The site on this DUF4352 domain-containing protein from Hyphomicrobiales posed a problem of mixed chemistry. Aromatic side chains lay among charged residues and loop backbone, so a binder had to cover greasy surface without stranding polar groups that would otherwise bond to water. The starting design was a 72-residue minibinder built on two helices.

Target: MRSPEPSGFPSKRLSFTPGMAWRAVLPVLFLTLPAQADPQKVWPTGAYSFSDELGGFRITGVSGIGTKEDPLVIKEELNTATPVTLTIRATKPIEPFGKAGEVANGVMYMRIDVLNNSALPWVEFQFELQEILDQPSVFGDGLSFDQRNKTPDNIWSSNFADFDRRFEPYDQLLFKNGKVDPLKTATFDFLITDYTPRWTFYIVQDPRIPTG

Starting design: GMTLEELLARAHELKVAMQDLSVEARDRPVNPPPGLTPEEIEEINAAGFPEYKELFAQWQEVREEIREARAQ

Backbone model:
Amino acid sequence: MRSPEPSGFPSKRLSFTPGMAWRAVLPVLFLTLPAQADPQKVWPTGAYSFSDELGGFRITGVSGIGTKEDPLVIKEELNTATPVTLTIRATKPIEPFGKAGEVANGVMYMRIDVLNNSALPWVEFQFELQEILDQPSVFGDGLSFDQRNKTPDNIWSSNFADFDRRFEPYDQLLFKNGKVDPLKTATFDFLITDYTPRWTFYIVQDPRIPTG
Amino acid sequence: GMTLEELLARAHELKVAMQDLSVEARDRPVNPPPGLTPEEIEEINAAGFPEYKELFAQWQEVREEIREARAQ
Repeated sequence: MRSPEPSGFPSKRLSFTPGMAWRAVLPVLFLTLPAQADPQKVWPTGAYSFSDELGGFRITGVSGIGTKEDPLVIKEELNTATPVTLTIRATKPIEPFGKAGEVANGVMYMRIDVLNNSALPWVEFQFELQEILDQPSVFGDGLSFDQRNKTPDNIWSSNFADFDRRFEPYDQLLFKNGKVDPLKTATFDFLITDYTPRWTFYIVQDPRIPTG
Repeated sequence: GMTLEELLARAHELKVAMQDLSVEARDRPVNPPPGLTPEEIEEINAAGFPEYKELFAQWQEVREEIREARAQ
């Protein structure tokens, strides 16, 4: 039972560094001025925070503590039909049998509520877990979708009738047999477990468009 | 020794068993039966943790074997 340190919010908001030759250097060369960190927003709820920092989509709200009765709800707008990555950070220690909201207990009931703000319909929608950015979660890490044989009501979508779970070679959840037209919303419910201490992990959100 | 396929199947069984223990522990009703002390509630909430730790240790061993098998 470990308390991983929150690696949280990597801010580069620092004092500016003046140029070396202030008398001979144009003022615009103060390119080392602190970047304006507005409007980058971190969205905390429960024992986690969520971020759209990697771009391609926008978070519009978060809520919940991650229990079955009060799931982590992430409201989003996706602006393209290309994969976009949600960044998730634990803001409290990871304790597998700890109380939701007080610790990151590694059992996360989630709801992604997404607006299709692209010009193309989505005919499938895949989620992929990653412990390390741009490296799909392999079966051997502690991060996974619910893999129990029961098909509980915790995996569901408003717009897709079926889903496939894959855990080899990569941890993926594919929603299929449905559609989300432009300017329509969809809800995706699922469960994630995380049993190894990591402060940051990612969900790649990959809408699929009709092809050929 | 076990084949990669057998190792993956074993790792899956272990992860499912860990999920059964930890998710069932968290699915318990938010409102416990009346009359329970805080200590009794905590004991109920911690039920399954010793078994989970044993499964986790076994799962970590199988993960290591999978990693070694894939490196070959």

All structures and binding changes described here were computed predictions, not experimental observations. Substitutions always refer to the binder, and each was made on the working design, the best one up to that point.

## Design 1: V23Q and A47R

With V23Q and A47R, the design scored far below the start. V23, on the first helix, had rested against target R148, while A47, on the second, had no stable contact. The variant could not be placed reliably, so its contacts offered no explanation. Both substitutions were dropped.

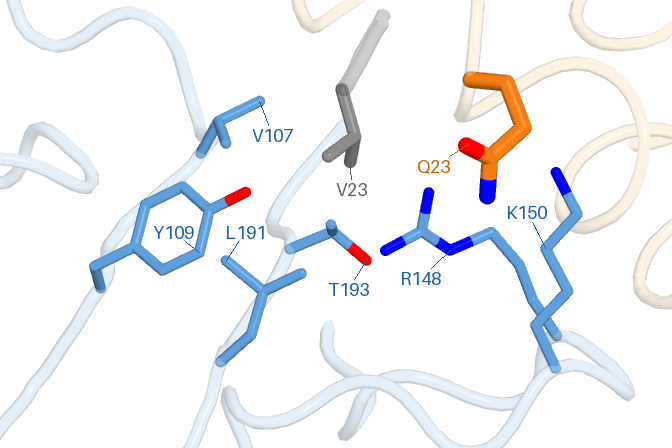
V23Q overlaid on the earlier pose near target R148 and L191, with the old side chain gray, the new one orange and target residues blue. Each close-up shows one of several predicted models, with close polar atoms joined by dashes; only those that persist from model to model count as bonds in the text.

## Design 2: V30N

V30N left predicted binding essentially unchanged. Valine, at the end of the first helix, had packed against target E69; asparagine only grazed T67 and E69. Binder W59 gained contact with target G140. The valine contact seemed to contribute little, but without an improvement V30 stayed.

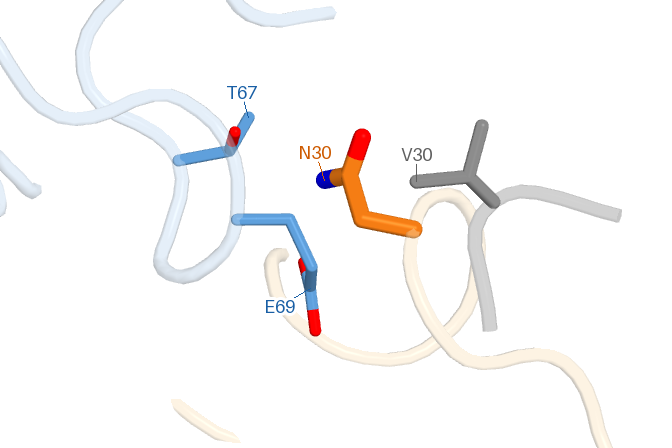
V30N beside target T67 and E69.

## Design 3: V16A and F49W

The pair V16A and F49W was expected to hurt. Binder V16 had packed against target Q147 and R148, and binder F49 against target F97. Alanine may have removed useful packing, or tryptophan may have been too bulky, but the pose was too uncertain to tell. Neither was kept.

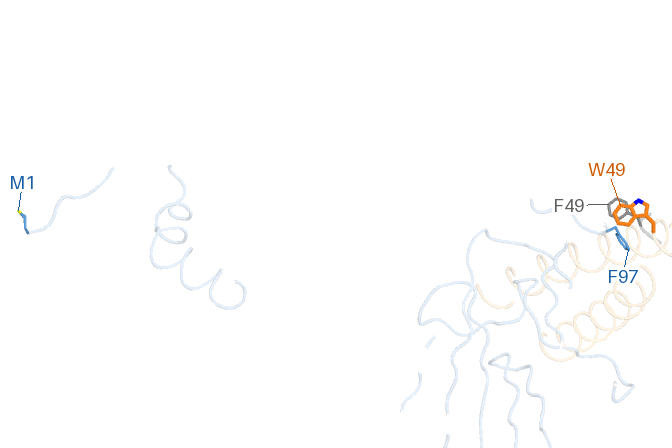
F49W with target M1 and F97.

## Design 4: Q19W and R63L

Combining Q19W and R63L gave a design predicted to bind far more weakly. Q19, midway along the first helix, had hydrogen-bonded to target S144, T193 and the backbone of F145 and Q147. R63, on the second helix, had bonded to the backbone of target G140. Tryptophan cannot reproduce an amide's bonding pattern, and leucine's side chain forms no hydrogen bonds, so either loss could have mattered. No dependable pose emerged, and both were discarded.

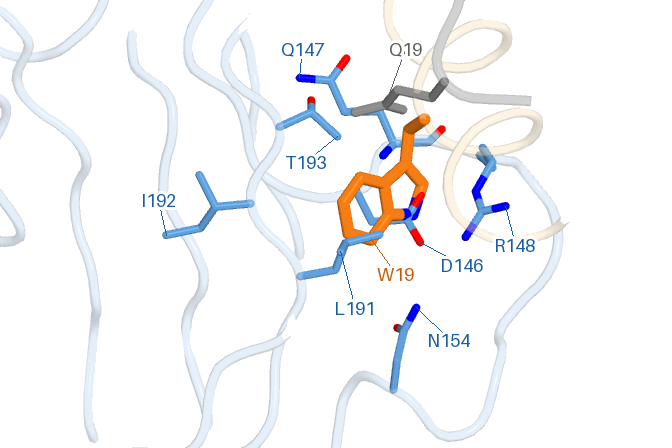
Q19W superimposed on the earlier pose among target Q147, R148 and T193.

## Design 5: K15F and G48A

K15F and G48A together scored above the working design. K15, on the first helix, had touched target S144 and hydrogen-bonded to the backbone of D141. Phenylalanine instead packed against target F139, G142, S144, F167 and Y195, a largely aromatic setting suited to a nonpolar ring. Binder Q19 lost its bond to target S144, and binder W59 its contact with D141.

Position 48 only brushed target F97 before and after, although alanine generally stabilizes a helix better than glycine. The new ring was a plausible source of the gain, but was never tested alone. Both substitutions were carried forward.

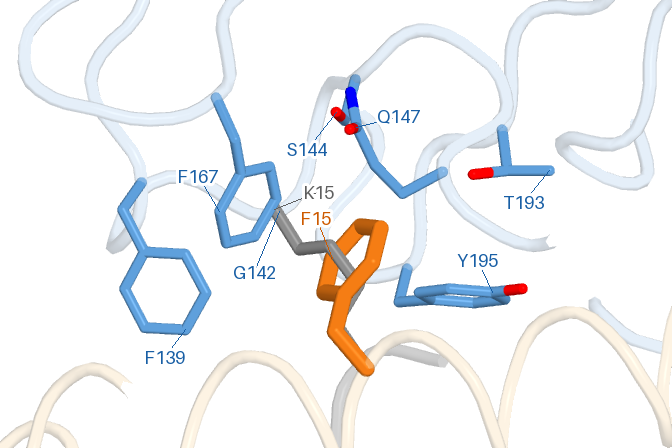
K15F among target F139, G142, S144, F167 and Y195.

## Design 6: Q19N and Y52R

Q19N with Y52R was expected to hurt badly. Asparagine retained the amide on a shorter arm, perhaps too short to reach target T193 and the F145 and Q147 backbone. Arginine put a charge where binder Y52 had packed against the rings of target F97 and Y195. Without a trustworthy pose, both explanations remained conjecture, and the pair was set aside.

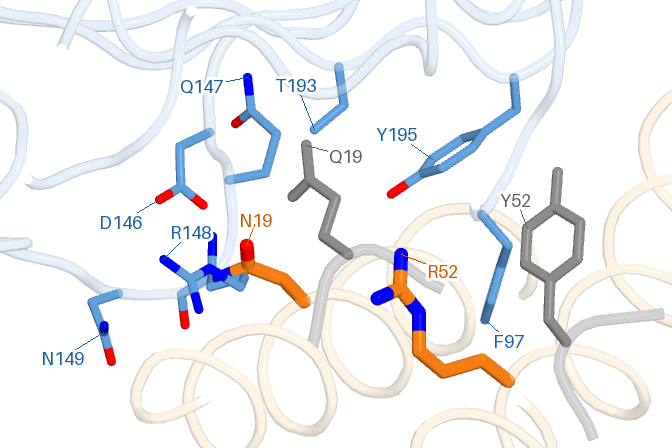
Q19N and Y52R laid onto the earlier pose near target F97, Q147, T193 and Y195.

## Design 7: D20I and D27R

The design carrying D20I and D27R scored far lower. On the first helix, D20 had lain against target R148, and D27 had hydrogen-bonded to target Y109. Removing both acids near the target's positive R148 and K68 may have spoiled the charge match, though the complex could not be modelled with confidence. Both aspartates stayed.

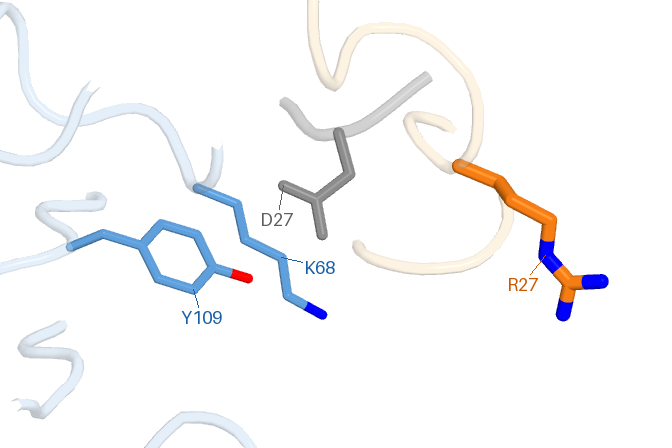
D27R overlaid on the earlier pose beside target K68 and Y109.

## Design 8: F49K

F49K scored about level with the working design. Lysine packed against target F97 as phenylalanine had, presumably through its hydrocarbon stem, suggesting that a ring was not essential here. Binder R26 lost contact with target F97, and binder N31 lost a hydrogen bond to target E69. F49 was retained.

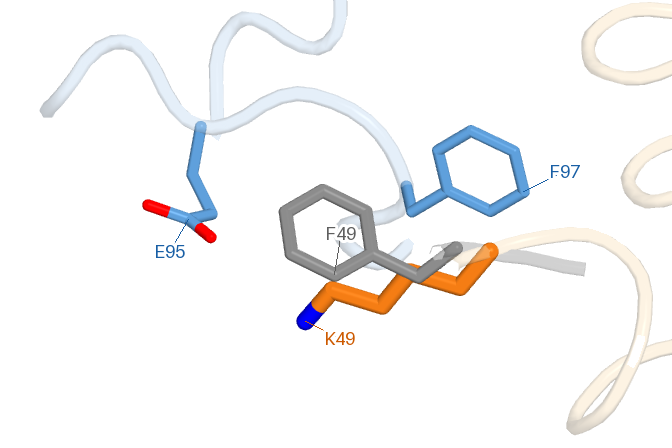
F49K next to target E95 and F97.

## Design 9: S22M and N31K

With S22M and N31K, the binder was predicted to bind more weakly. S22 had packed against target F97 and Y195 and hydrogen-bonded to Y195; methionine touched V107 and Y195 without that bond. A backbone bond to target Y195 also shifted from binder M18 to F15. In the binder's loop, N31 had bonded to target E69, whereas lysine found no lasting partner despite its complementary charge. Design 8 had lost the E69 bond harmlessly, which cast suspicion on S22M without isolating it. Neither was adopted.

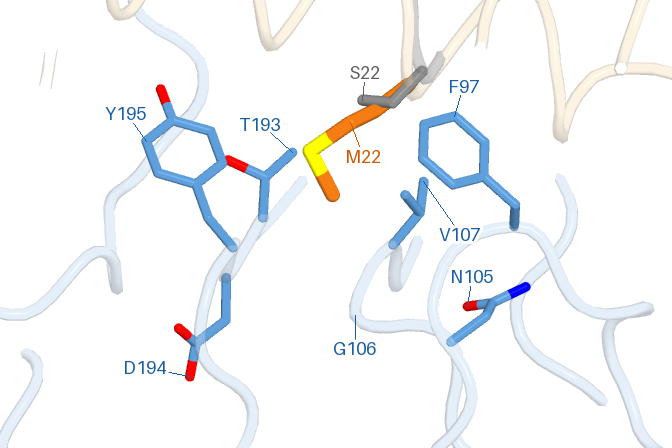
S22M among target F97, V107 and Y195.

## Design 10: H12W and Q19W

H12W plus Q19W scored far below the working design. Binder H12 had packed against target F167, and replacing Q19 again removed the amide that bonded to target T193 and nearby backbone. Two large indoles may have crowded the first helix's binding face, but no credible pose was available to show it. Both were rejected.

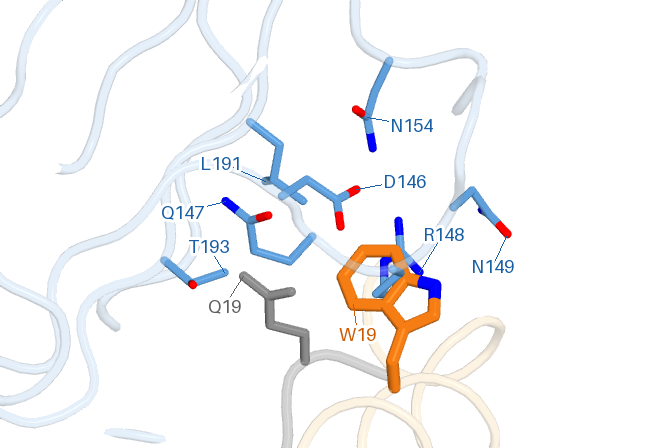
Q19W placed on the earlier pose near target D146, Q147, R148 and T193.

## Design 11: D27L

On its own, D27L was expected to hurt. Aspartate had packed against target Y109 and hydrogen-bonded to it; leucine did neither and merely skimmed target K68. Consistent with design 7, the position appeared to favor a short, acidic hydrogen-bond acceptor. D27 stayed.

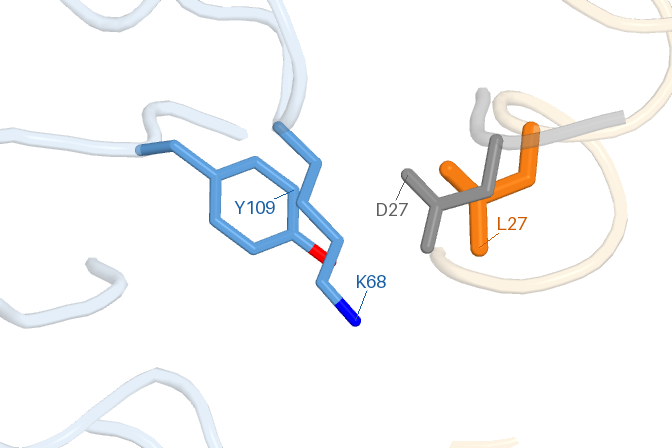
D27L beside target K68 and Y109.

## Design 12: P29D

The P29D variant was predicted to bind more tightly. Proline, near the end of the first helix, had made no consistent contact, while aspartate formed a salt bridge with target K99. Binder R26 also traded its contacts with target N105 for a hydrogen bond to the F97 backbone. The charge pair likely helped, although removing proline may also have adjusted the helix. P29D joined the working design.

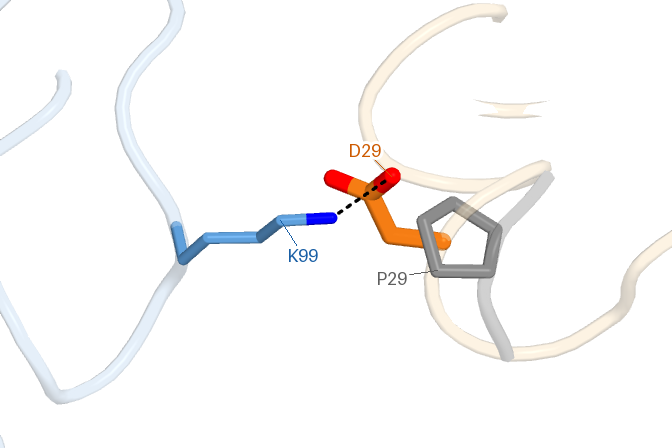
P29D with target K99.

## Design 13: R26H and V30S

Together, R26H and V30S were expected to help. R26 had bonded to the backbone of target F97 and G98 and packed against F97 and V107. Histidine instead bonded to target N105 and the G66 backbone, and packed against T67, V107 and Y109. Serine kept valine's contact with target T67 and added a hydrogen bond to E69.

Compact polar groups seemed to suit this edge of the site, though the credit could not be divided. Elsewhere, binder L8 gained contact with target F139 as W59 lost it, and the binder's M18 backbone bond to target Y195 and R70 salt bridge to target E168 disappeared. Both substitutions were kept.

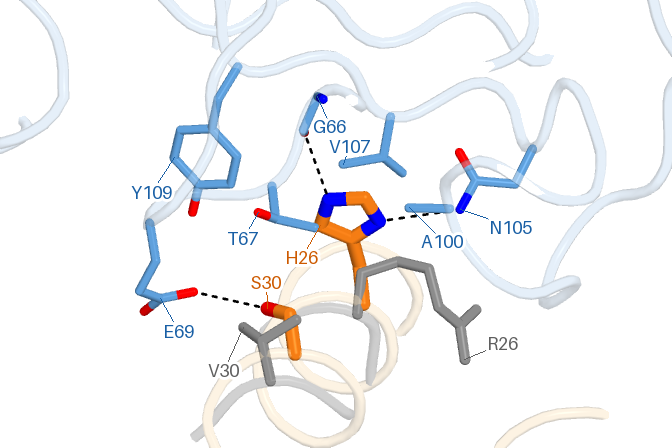
R26H and V30S near target G66, T67, E69, N105, V107 and Y109.

## Design 14: S22P and R67A

S22P with R67A was predicted to bind much more weakly. Proline removed the hydroxyl that could bond to target Y195 and risked kinking the first helix, whereas binder R67 had scarcely reached target G140. Proline was therefore the likelier cause, but the pose was unresolved. Both were dropped.

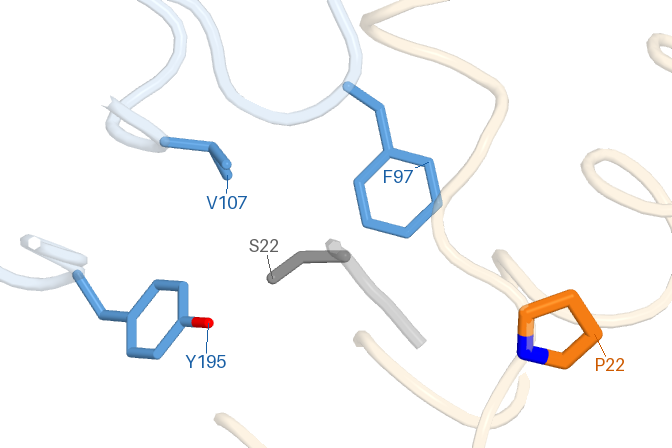
S22P superimposed on the earlier pose by target F97, V107 and Y195.

## Design 15: N31Q and R70E

N31Q and R70E made no appreciable difference to predicted binding. Glutamine still touched target E69 but lacked asparagine's hydrogen bond, and binder position 70 stayed peripheral, near target F139, with either charge. Binder H12 gained contact with target Q147, while binder L8 and D20 lost theirs with target F139 and R148. The working design stood.

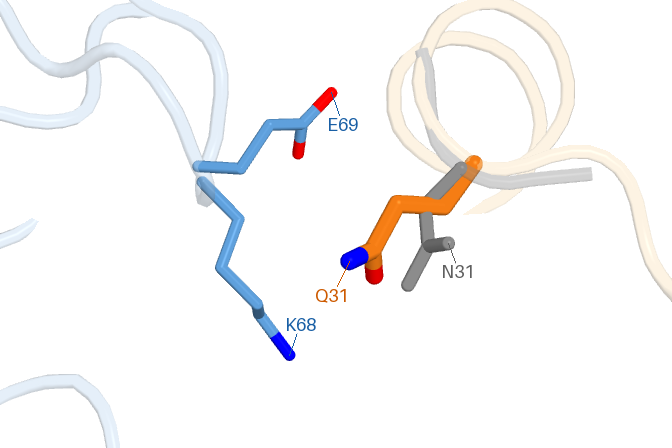
N31Q beside target K68 and E69.

## The final design

Design 13 was the best overall, carrying K15F, R26H, P29D, V30S and G48A. It scored far above the start, with a confidently modelled interface.

Final design: GMTLEELLARAHELFVAMQDLSVEAHDRDSNPPPGLTPEEIEEINAAAFPEYKELFAQWQEVREEIREARAQ

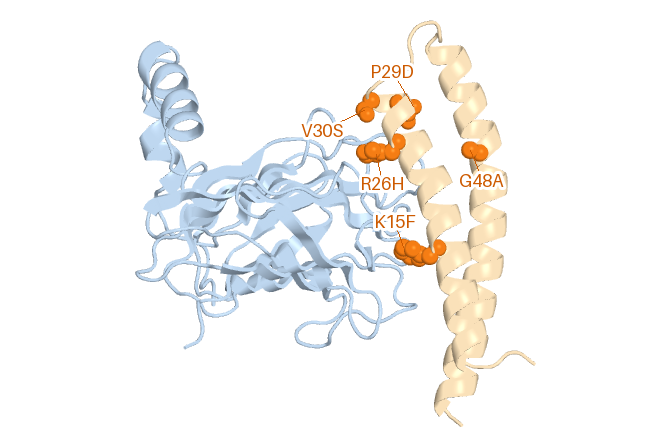
The final complex, with the target pale blue, the binder pale orange and side chains that differ from the start as orange spheres.

## What the predictions favored

The first helix carried most of the interface. The predictions favored an aromatic ring at binder position 15 against target G142, S144 and Y195, glutamine at 19 bonding to target T193 and nearby backbone, and a small hydroxyl at 22 for target Y195. Binder V16, D20 and V23 lined target R148. From the second helix, Y52 and F56 covered target Y195, W59 lay against T196, and R63 bonded to the G140 backbone.

Toward the end of the first helix, polar side chains were preferred: histidine at 26 together with serine at 30, and aspartate at 27 for target Y109. Aspartate was also favored at 29, although its salt bridge to target K99 was not among the final contacts. Binder positions 31, 49 and 70 tolerated some change.

The predictions argued against leucine or arginine at 27, methionine or proline at 22, and tryptophan or asparagine at 19. Only D27L among these was tested alone, so the other warnings rested on paired substitutions.